The target is the Glu S.griseus protease inhibitor from Momordica charantia.

Target sequence: SQCQGKRSWPQLVGSTGAAAKAVIERENPRVRAVIVRVGSPVTADFRCDRVRVWVTERGIVARPPAIG

Starting antibody Fv, numbered sequentially along each chain: VH: QVQLVQSGAEVKKPGASVKVSCKGSGYTSTIYVDHWVRQAPGQRLEWIGEIISPSGNTKYNQKFKGRVTLTVDISASTAYMELSSLRSEDTAVYYCARIIIRDGSGKPEDIWGQGTLVTVSS VL: DVVMTQSPLSLPVTPGEPASISCRSSQSLLDDQDINYLNWYLQKPGQSPQLLIYGASKRYSGVPDRFSGSGSGTDFTLKISRVEAEDVGVYYCMQEMYIPYTFGQGTKVEIK

Backbone model:
Amino acid sequence: SQCQGKRSWPQLVGSTGAAAKAVIERENPRVRAVIVRVGSPVTADFRCDRVRVWVTERGIVARPPAIG
Amino acid sequence: QVQLVQSGAEVKKPGASVKVSCKGSGYTSTIYVDHWVRQAPGQRLEWIGEIISPSGNTKYNQKFKGRVTLTVDISASTAYMELSSLRSEDTAVYYCARIIIRDGSGKPEDIWGQGTLVTVSS
Amino acid sequence: DVVMTQSPLSLPVTPGEPASISCRSSQSLLDDQDINYLNWYLQKPGQSPQLLIYGASKRYSGVPDRFSGSGSGTDFTLKISRVEAEDVGVYYCMQEMYIPYTFGQGTKVEIK
């Protein structure tokens, strides 16, 4: 696809959501990181300007963040 | 209950290195984060860094840049912290703290080792 | 580095009475999803720290309900509704939003 810039951040698993958001948005200024708690319902669409950051109840990143 | 067991107390001279181990038991996990924290006498707790298993990815407190190396032996559920170029101000109790990230689980587990006293004396 | 400031630093209490500890952060710990990256730990005499509260207000598994956390952003409070003898020790707040993660000075709670 046509998404530009860095697309995934698997090394952020285990970081806090806040730390991950800061890294993601610095490394690709075209995206917004959206913190989402594991188990939350989300839309099934795809967006080049969004990175969902899935976190535990404590705010710890549980899945590799990626554009989508 | 999962228990972290740290290696025993160490007495070192300035300029030496120390390597502290932190072994989990009674639990299997695919993803966990080991934090290393120290407490010098009369001072607050100080975060040293973290390492993620199984990836081996690390983050360090810049204060310790170049002197600390964190590693893991995944098959032994053991994390290691090596601190080099020791100084007297490195005298502290060193703790590991493990956050277990369970696949499909809603709640993380936060488990601390018993602490390892490292004394640096001339 | 984010500075965490606790008050009071020493807190003598009578058993059965409430206790309250304040923690102030030099930067907001609240993200745009309403998560506060603030933890409370207890270090009992001769022991390693143990987690009491995460996310400013959520009790960790096994922590008695006499412990409660509140606050958001920069101002946080830990309350013990009725202090018991086993609650003595040093209480620390800790932020985990900005690397390096940092702790408060500690509040020593002791029975008078």

Every structure described here, and every gain, loss or tie, is a computational estimate rather than a measurement.

The first variant is light-chain Tyr54→Glu, at a framework tyrosine that hydrogen-bonds to target Glu57 and lies against Glu57 and Arg58. Given this edit, the model would expect essentially unaltered binding. The glutamate still touches target Arg58, but its contact with Glu57 is gone, as is the salt bridge from heavy-chain Lys107. New contacts elsewhere, including a heavy-chain Gly104 backbone hydrogen bond to target Arg63, may compensate. The starting design remains the parent.

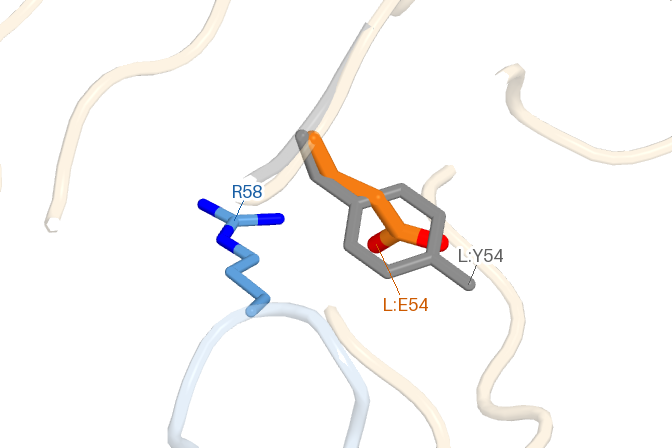
Light-chain Tyr54→Glu beside target Arg58, with the old binder laid onto the new pose, the old side chain gray, the new one orange and the target blue. The close-ups each come from a single predicted structure, whose polar contacts are dashed; a bond that most other predictions lack is treated as absent in the text.

Light-chain Glu96→Asp shortens a CDR-L3 side chain that forms a salt bridge with target Arg58. If this edit were made, binding would be predicted to suffer, so the parent stays. The variant cannot be placed on the target with confidence, which leaves its contacts unknown. Aspartate keeps the charge but is one methylene shorter, and may fail to reach the arginine.

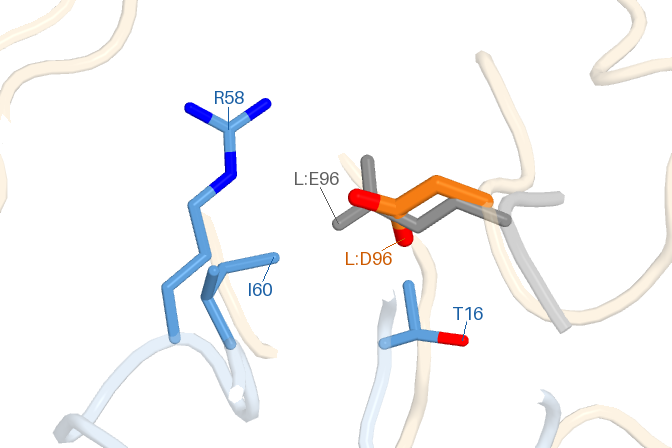
Light-chain Glu96→Asp with target Thr16, Arg58 and Ile60.

Next comes heavy-chain Ile31→Ala + heavy-chain Ile99→Asp + light-chain Ile35→Glu. Heavy-chain Ile31 grazes target Val13, heavy-chain Ile99 rests on target Arg58, and light-chain Ile35 skims target Ile35, Arg37 and Val55. The predicted effect on binding is neutral, and the parent is kept. The new aspartate pairs with target Arg58 and the glutamate with target Arg37. Losses elsewhere, including the salt bridge from light-chain Asp32 to target Lys21, may cancel these gains, as may the cost of stripping water from charged groups.

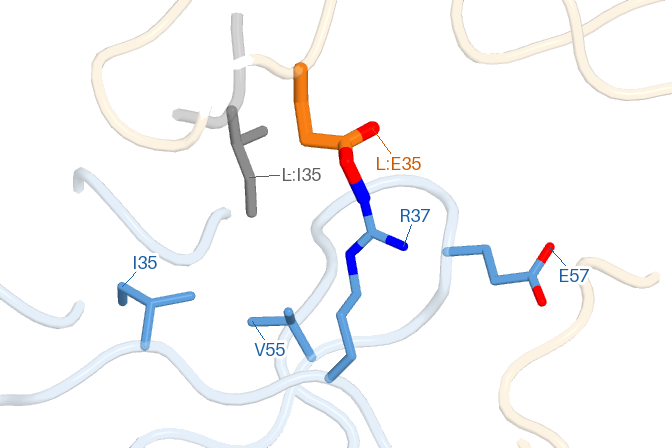
Light-chain Ile35→Glu with target Ile35, Arg37, Val55 and Glu57.

Heavy-chain Pro108→Tyr replaces a CDR-H3 proline that sits against target Arg58. Given this edit, the model would expect improved binding, and the variant becomes the parent. The tyrosine meets the same arginine, so the contacts alone do not explain the gain. An aromatic ring could offer arginine a broader surface, or removing proline could let the loop settle more comfortably.

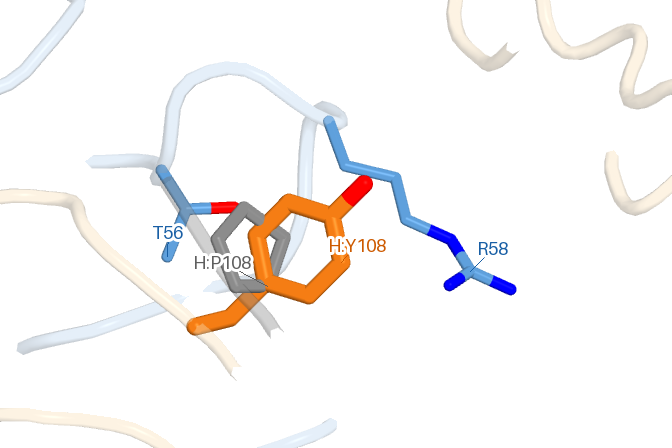
Heavy-chain Pro108→Tyr with target Thr56 and Arg58.

Light-chain Lys58→Asp reverses a positive CDR-L2 charge that lies near the likewise positive target Arg37. If this edit were made, modelled binding would probably be untouched, so it is not carried forward. The aspartate removes the like-charge pairing but only brushes the arginine, forming no salt bridge. Any benefit may be offset by contacts lost elsewhere, at target Gln11, Ser15 and Thr16.

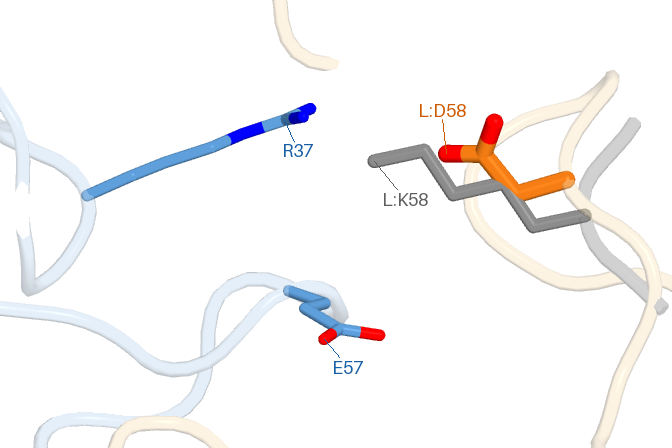
Light-chain Lys58→Asp with target Arg37 and Glu57.

Light-chain Leu38→Phe alters a CDR-L1 residue with no lasting contact to the target. The computed effect on binding is positive, and the edit joins heavy-chain Tyr108 in the parent. The phenylalanine does not engage the target either, but nearby light-chain Ile35 now rests on target Gly59. The benefit is probably indirect, with the larger side chain adjusting how the loop is presented.

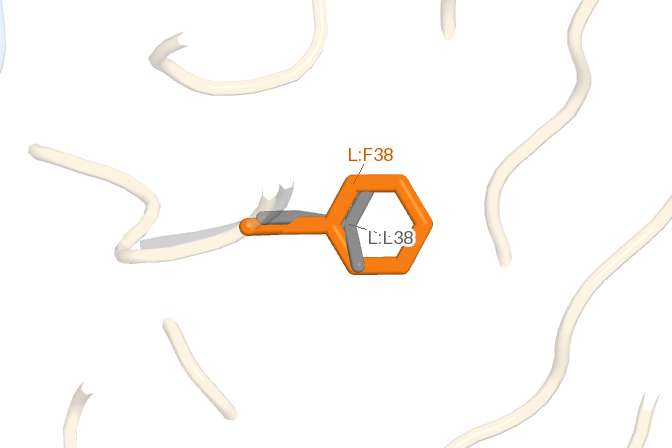
Light-chain Leu38→Phe, with no target residue near enough to be drawn.

Another variant combines heavy-chain Ile52→Leu + light-chain Tyr37→Met + light-chain Asn39→Tyr. The isoleucine lightly touches the target around Gly14, and the asparagine grazes target Arg58. Light-chain Tyr37 covers target Thr16, Ala18 and Gly59 and hydrogen-bonds to the Ala18 backbone. Given these edits, the model would expect diminished binding, and the parent stands. The leucine settles on target Gly14 and Ser15, and the new tyrosine bonds to the target Arg58 backbone, but the methionine retains only target Thr16. Losing the ring and hydroxyl of light-chain Tyr37 is a plausible cause, though no variant isolates it.

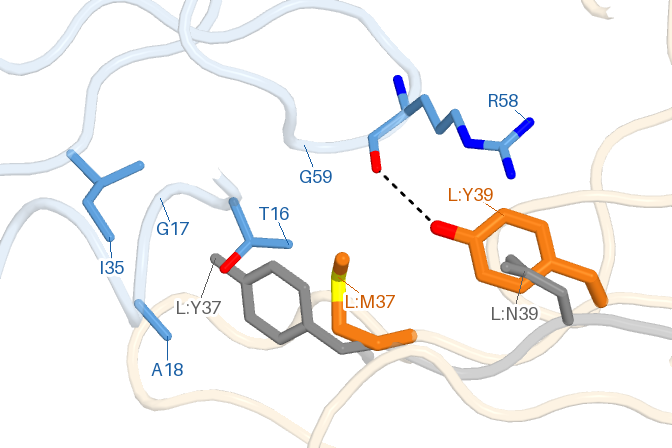
Light-chain Tyr37→Met + Asn39→Tyr with target residues including Thr16, Ala18, Arg58 and Gly59.

Heavy-chain Gly106→His adds a side chain where CDR-H3 just reaches target Val38, Thr56 and Glu57. If this edit were made, binding would be expected to stay about level, so the parent is unchanged. The histidine lies against target Val38 and Glu57, and hydrogen-bonds to the latter through both backbone and side chain. Contacts at target Gln11 and Gly59 disappear, however, so the local gain may be paid for elsewhere.

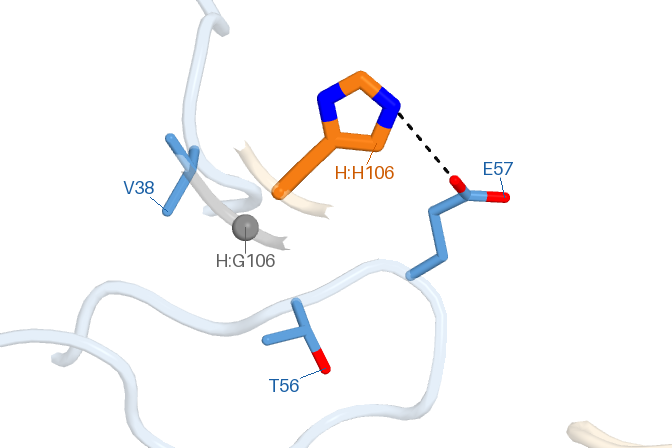
Heavy-chain Gly106→His with target Val38, Thr56 and Glu57.

Heavy-chain Asn57→Thr changes a CDR-H2 residue that touches target Gln11 and hydrogen-bonds to its backbone. The predicted effect on binding is neutral, and the edit is left behind. Threonine hardly reaches that glutamine, while the light-chain Asp34 backbone gains a hydrogen bond to target Arg37. Either the changes balance or the asparagine's bond may be worth little.

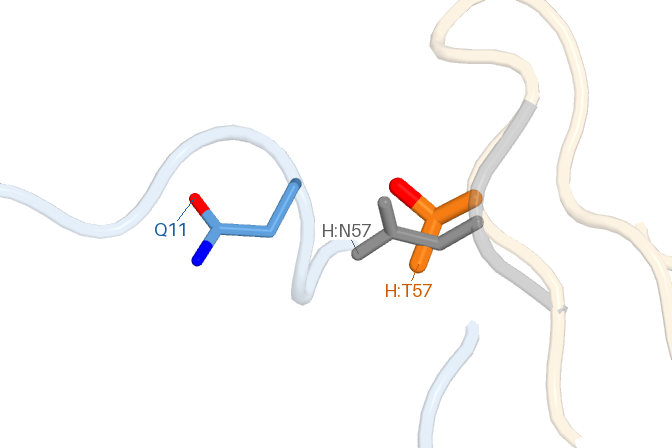
Heavy-chain Asn57→Thr with target Gln11.

Light-chain Tyr101→Ser removes a CDR-L3 ring that only skims target Thr16. Given this edit, the model would expect much the same binding, and the parent is retained. Serine makes no consistent contact with the target. Elsewhere, heavy-chain Lys107 gains a salt bridge to target Glu57, while contacts at target Gln11 and Gly59 lapse. The ring appears to contribute little directly.

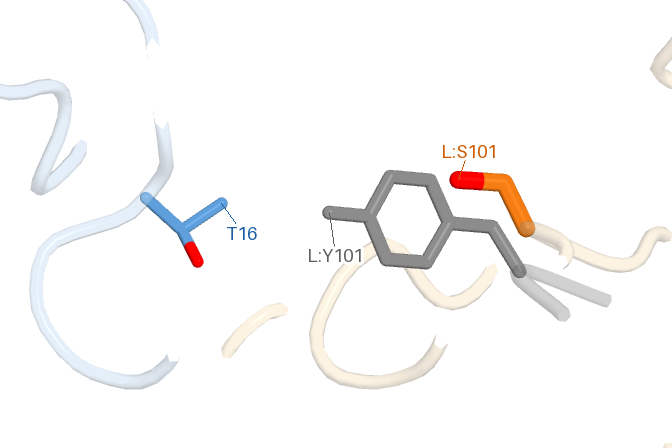
Light-chain Tyr101→Ser with target Thr16.

Heavy-chain Asn57→His returns to the asparagine that bonds to the backbone of target Gln11. If this edit were made, computed binding would probably be unaffected, so the parent stays. Like threonine, histidine keeps only a glancing contact, and this time nothing is gained elsewhere. That strengthens the inference that this hydrogen bond is dispensable.

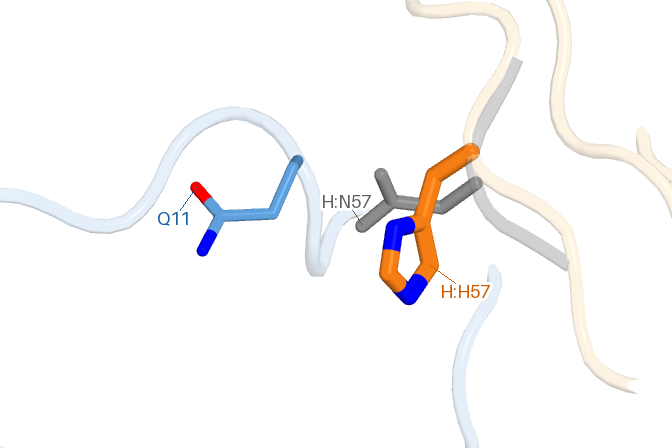
Heavy-chain Asn57→His with target Gln11.

The next variant is heavy-chain Asn57→Ile + heavy-chain Tyr108→Asp + light-chain Gln33→Ala. In the parent, these residues touch target Gln11, Arg58 and Ile35, respectively. The modelled effect on binding is positive, and all three edits pass into the parent. The isoleucine rests on target Gln11 without a hydrogen bond, and the aspartate hydrogen-bonds to target Thr56. The alanine keeps target Ile35 while its backbone bonds to target Arg37. In addition, heavy-chain Asp103 now meets target Ala62 and forms a salt bridge with Arg63. Smaller side chains may let CDR-H3 and CDR-L1 fit more closely, but no single edit can take the credit.

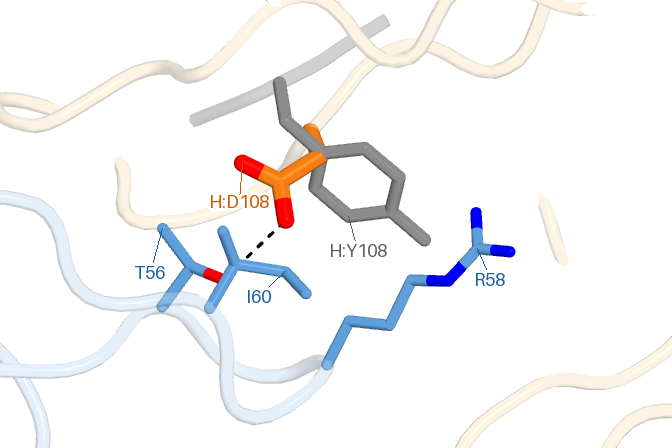
Heavy-chain Tyr108→Asp with target Thr56, Arg58 and Ile60.

Now consider heavy-chain Ile101→Phe + light-chain Ile35→Tyr + light-chain Glu96→Asp. Heavy-chain Ile101 lies on target Ile60 and Ala62, light-chain Ile35 touches target Gly59, and the glutamate pairs with target Arg58. Given these edits, the model would expect greatly diminished binding, and none is kept. Both aromatic rings add contacts, the phenylalanine to target Val13 and the tyrosine to target Arg37, Glu57 and Arg58. Yet the aspartate loses the salt bridge, heavy-chain Ile99 leaves target Arg58, and heavy-chain Asp103 no longer nestles against target Ala62 and Arg63. Since light-chain Glu96→Asp is also unfavorable alone, it probably accounts for part of the drop, and the bulky rings may add to it.

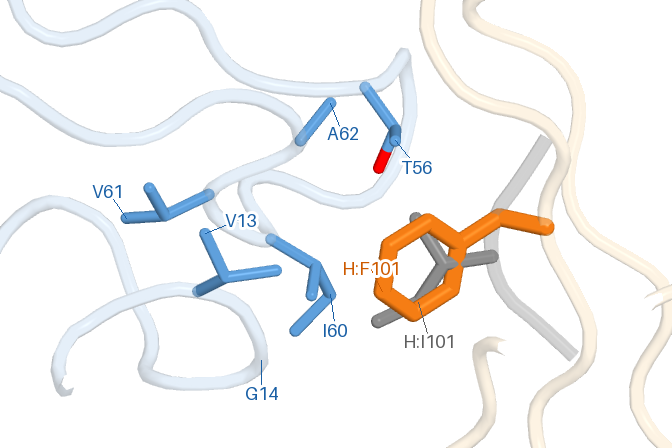
Heavy-chain Ile101→Phe with target residues including Val13, Ile60 and Ala62.

Heavy-chain Gly106→Ser edits a glycine that, in the current parent, shares a backbone-to-backbone hydrogen bond with target Glu57. If this edit were made, predicted binding would be compromised, so glycine stays. Serine preserves that bond, and heavy-chain Asp108 even gains a salt bridge to target Arg58, but heavy-chain Asp103 loses its hold on target Ala62 and Arg63. A shift in the loop may be responsible. That would fit the neutral result for histidine, which comes from a parent without those Asp103 contacts to lose.

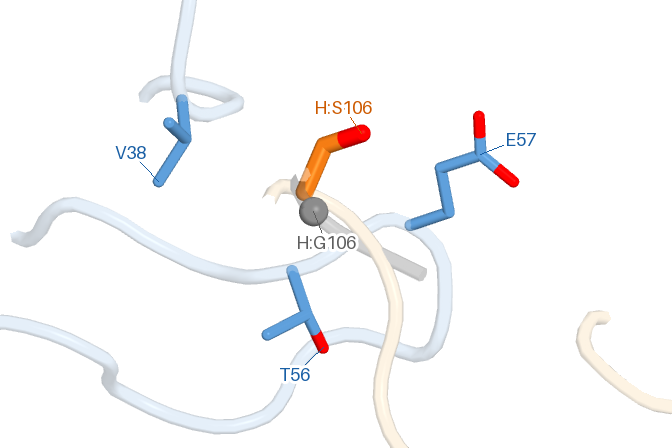
Heavy-chain Gly106→Ser with target Val38, Thr56 and Glu57.

Another combination is heavy-chain Val33→Asn + light-chain Asp31→Met + light-chain Ala33→Gln. The valine sits on target Gly14, the aspartate grazes target Ile35, and the alanine touches target Ile35 and bonds through its backbone to target Arg37. The computed effect on binding is negative, and the parent is kept. The asparagine hydrogen-bonds to the target Gly14 backbone, and the methionine spreads over target Ala18, Lys21 and Ile35. However, the glutamine finds no stable contact, and CDR-H3 loses packing at target Ala62 and Arg63. These losses may outweigh the gains, although the edits' separate effects are unknown.

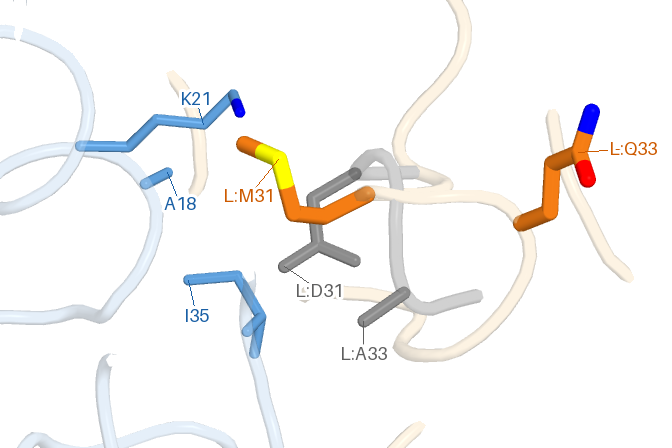
Light-chain Asp31→Met + Ala33→Gln with target Ala18, Lys21 and Ile35.

The best design overall differs from the start by heavy-chain Asn57→Ile + heavy-chain Pro108→Asp + light-chain Gln33→Ala + light-chain Leu38→Phe. It is predicted to bind far better than the starting antibody, with moderate confidence in the modelled interface.

Final sequence: VH: QVQLVQSGAEVKKPGASVKVSCKGSGYTSTIYVDHWVRQAPGQRLEWIGEIISPSGITKYNQKFKGRVTLTVDISASTAYMELSSLRSEDTAVYYCARIIIRDGSGKDEDIWGQGTLVTVSS VL: DVVMTQSPLSLPVTPGEPASISCRSSQSLLDDADINYFNWYLQKPGQSPQLLIYGASKRYSGVPDRFSGSGSGTDFTLKISRVEAEDVGVYYCMQEMYIPYTFGQGTKVEIK

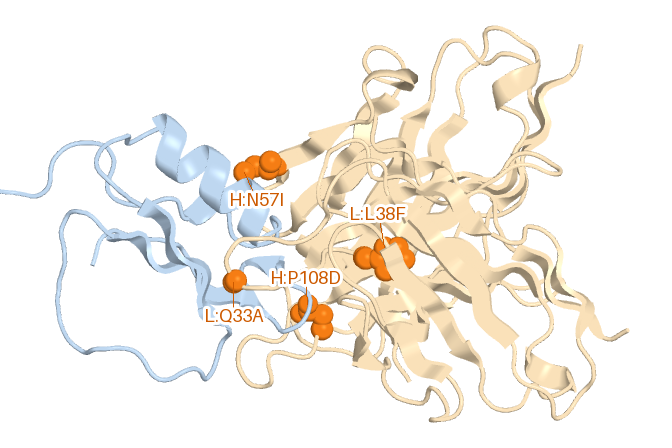
The whole final complex, with the target pale blue, the binder pale orange and the side chains that differ from the start as orange spheres.

For this target, the predictions favor a binder that surrounds target Arg58. Light-chain Glu96 and heavy-chain Asp110 supply negative charge, light-chain Tyr41 supplies a hydrogen bond, and heavy-chain Ile99 and light-chain Tyr54 provide packing, although both can give way to acids at little predicted cost. Alongside, the favored design keeps the ring and hydroxyl of light-chain Tyr37 at target Thr16 and Ala18, and aliphatic heavy-chain Val33, Ile52 and Ile101 on target Gly14, Ile60 and Ala62.

In CDR-H3, the predictions favor glycine at heavy-chain 106, with heavy-chain Asp103, Lys107 and Asp108 meeting target Arg63, Glu57 and Thr56, respectively. In CDR-L1, they favor phenylalanine at light-chain 38 and, as part of a combination, a small alanine at light-chain 33. Heavy-chain 57 tolerates varied side chains. The changes to avoid are shortening light-chain Glu96, probably replacing light-chain Tyr37, and adding local contacts at the expense of those that CDR-H3 makes with target Ala62 and Arg63.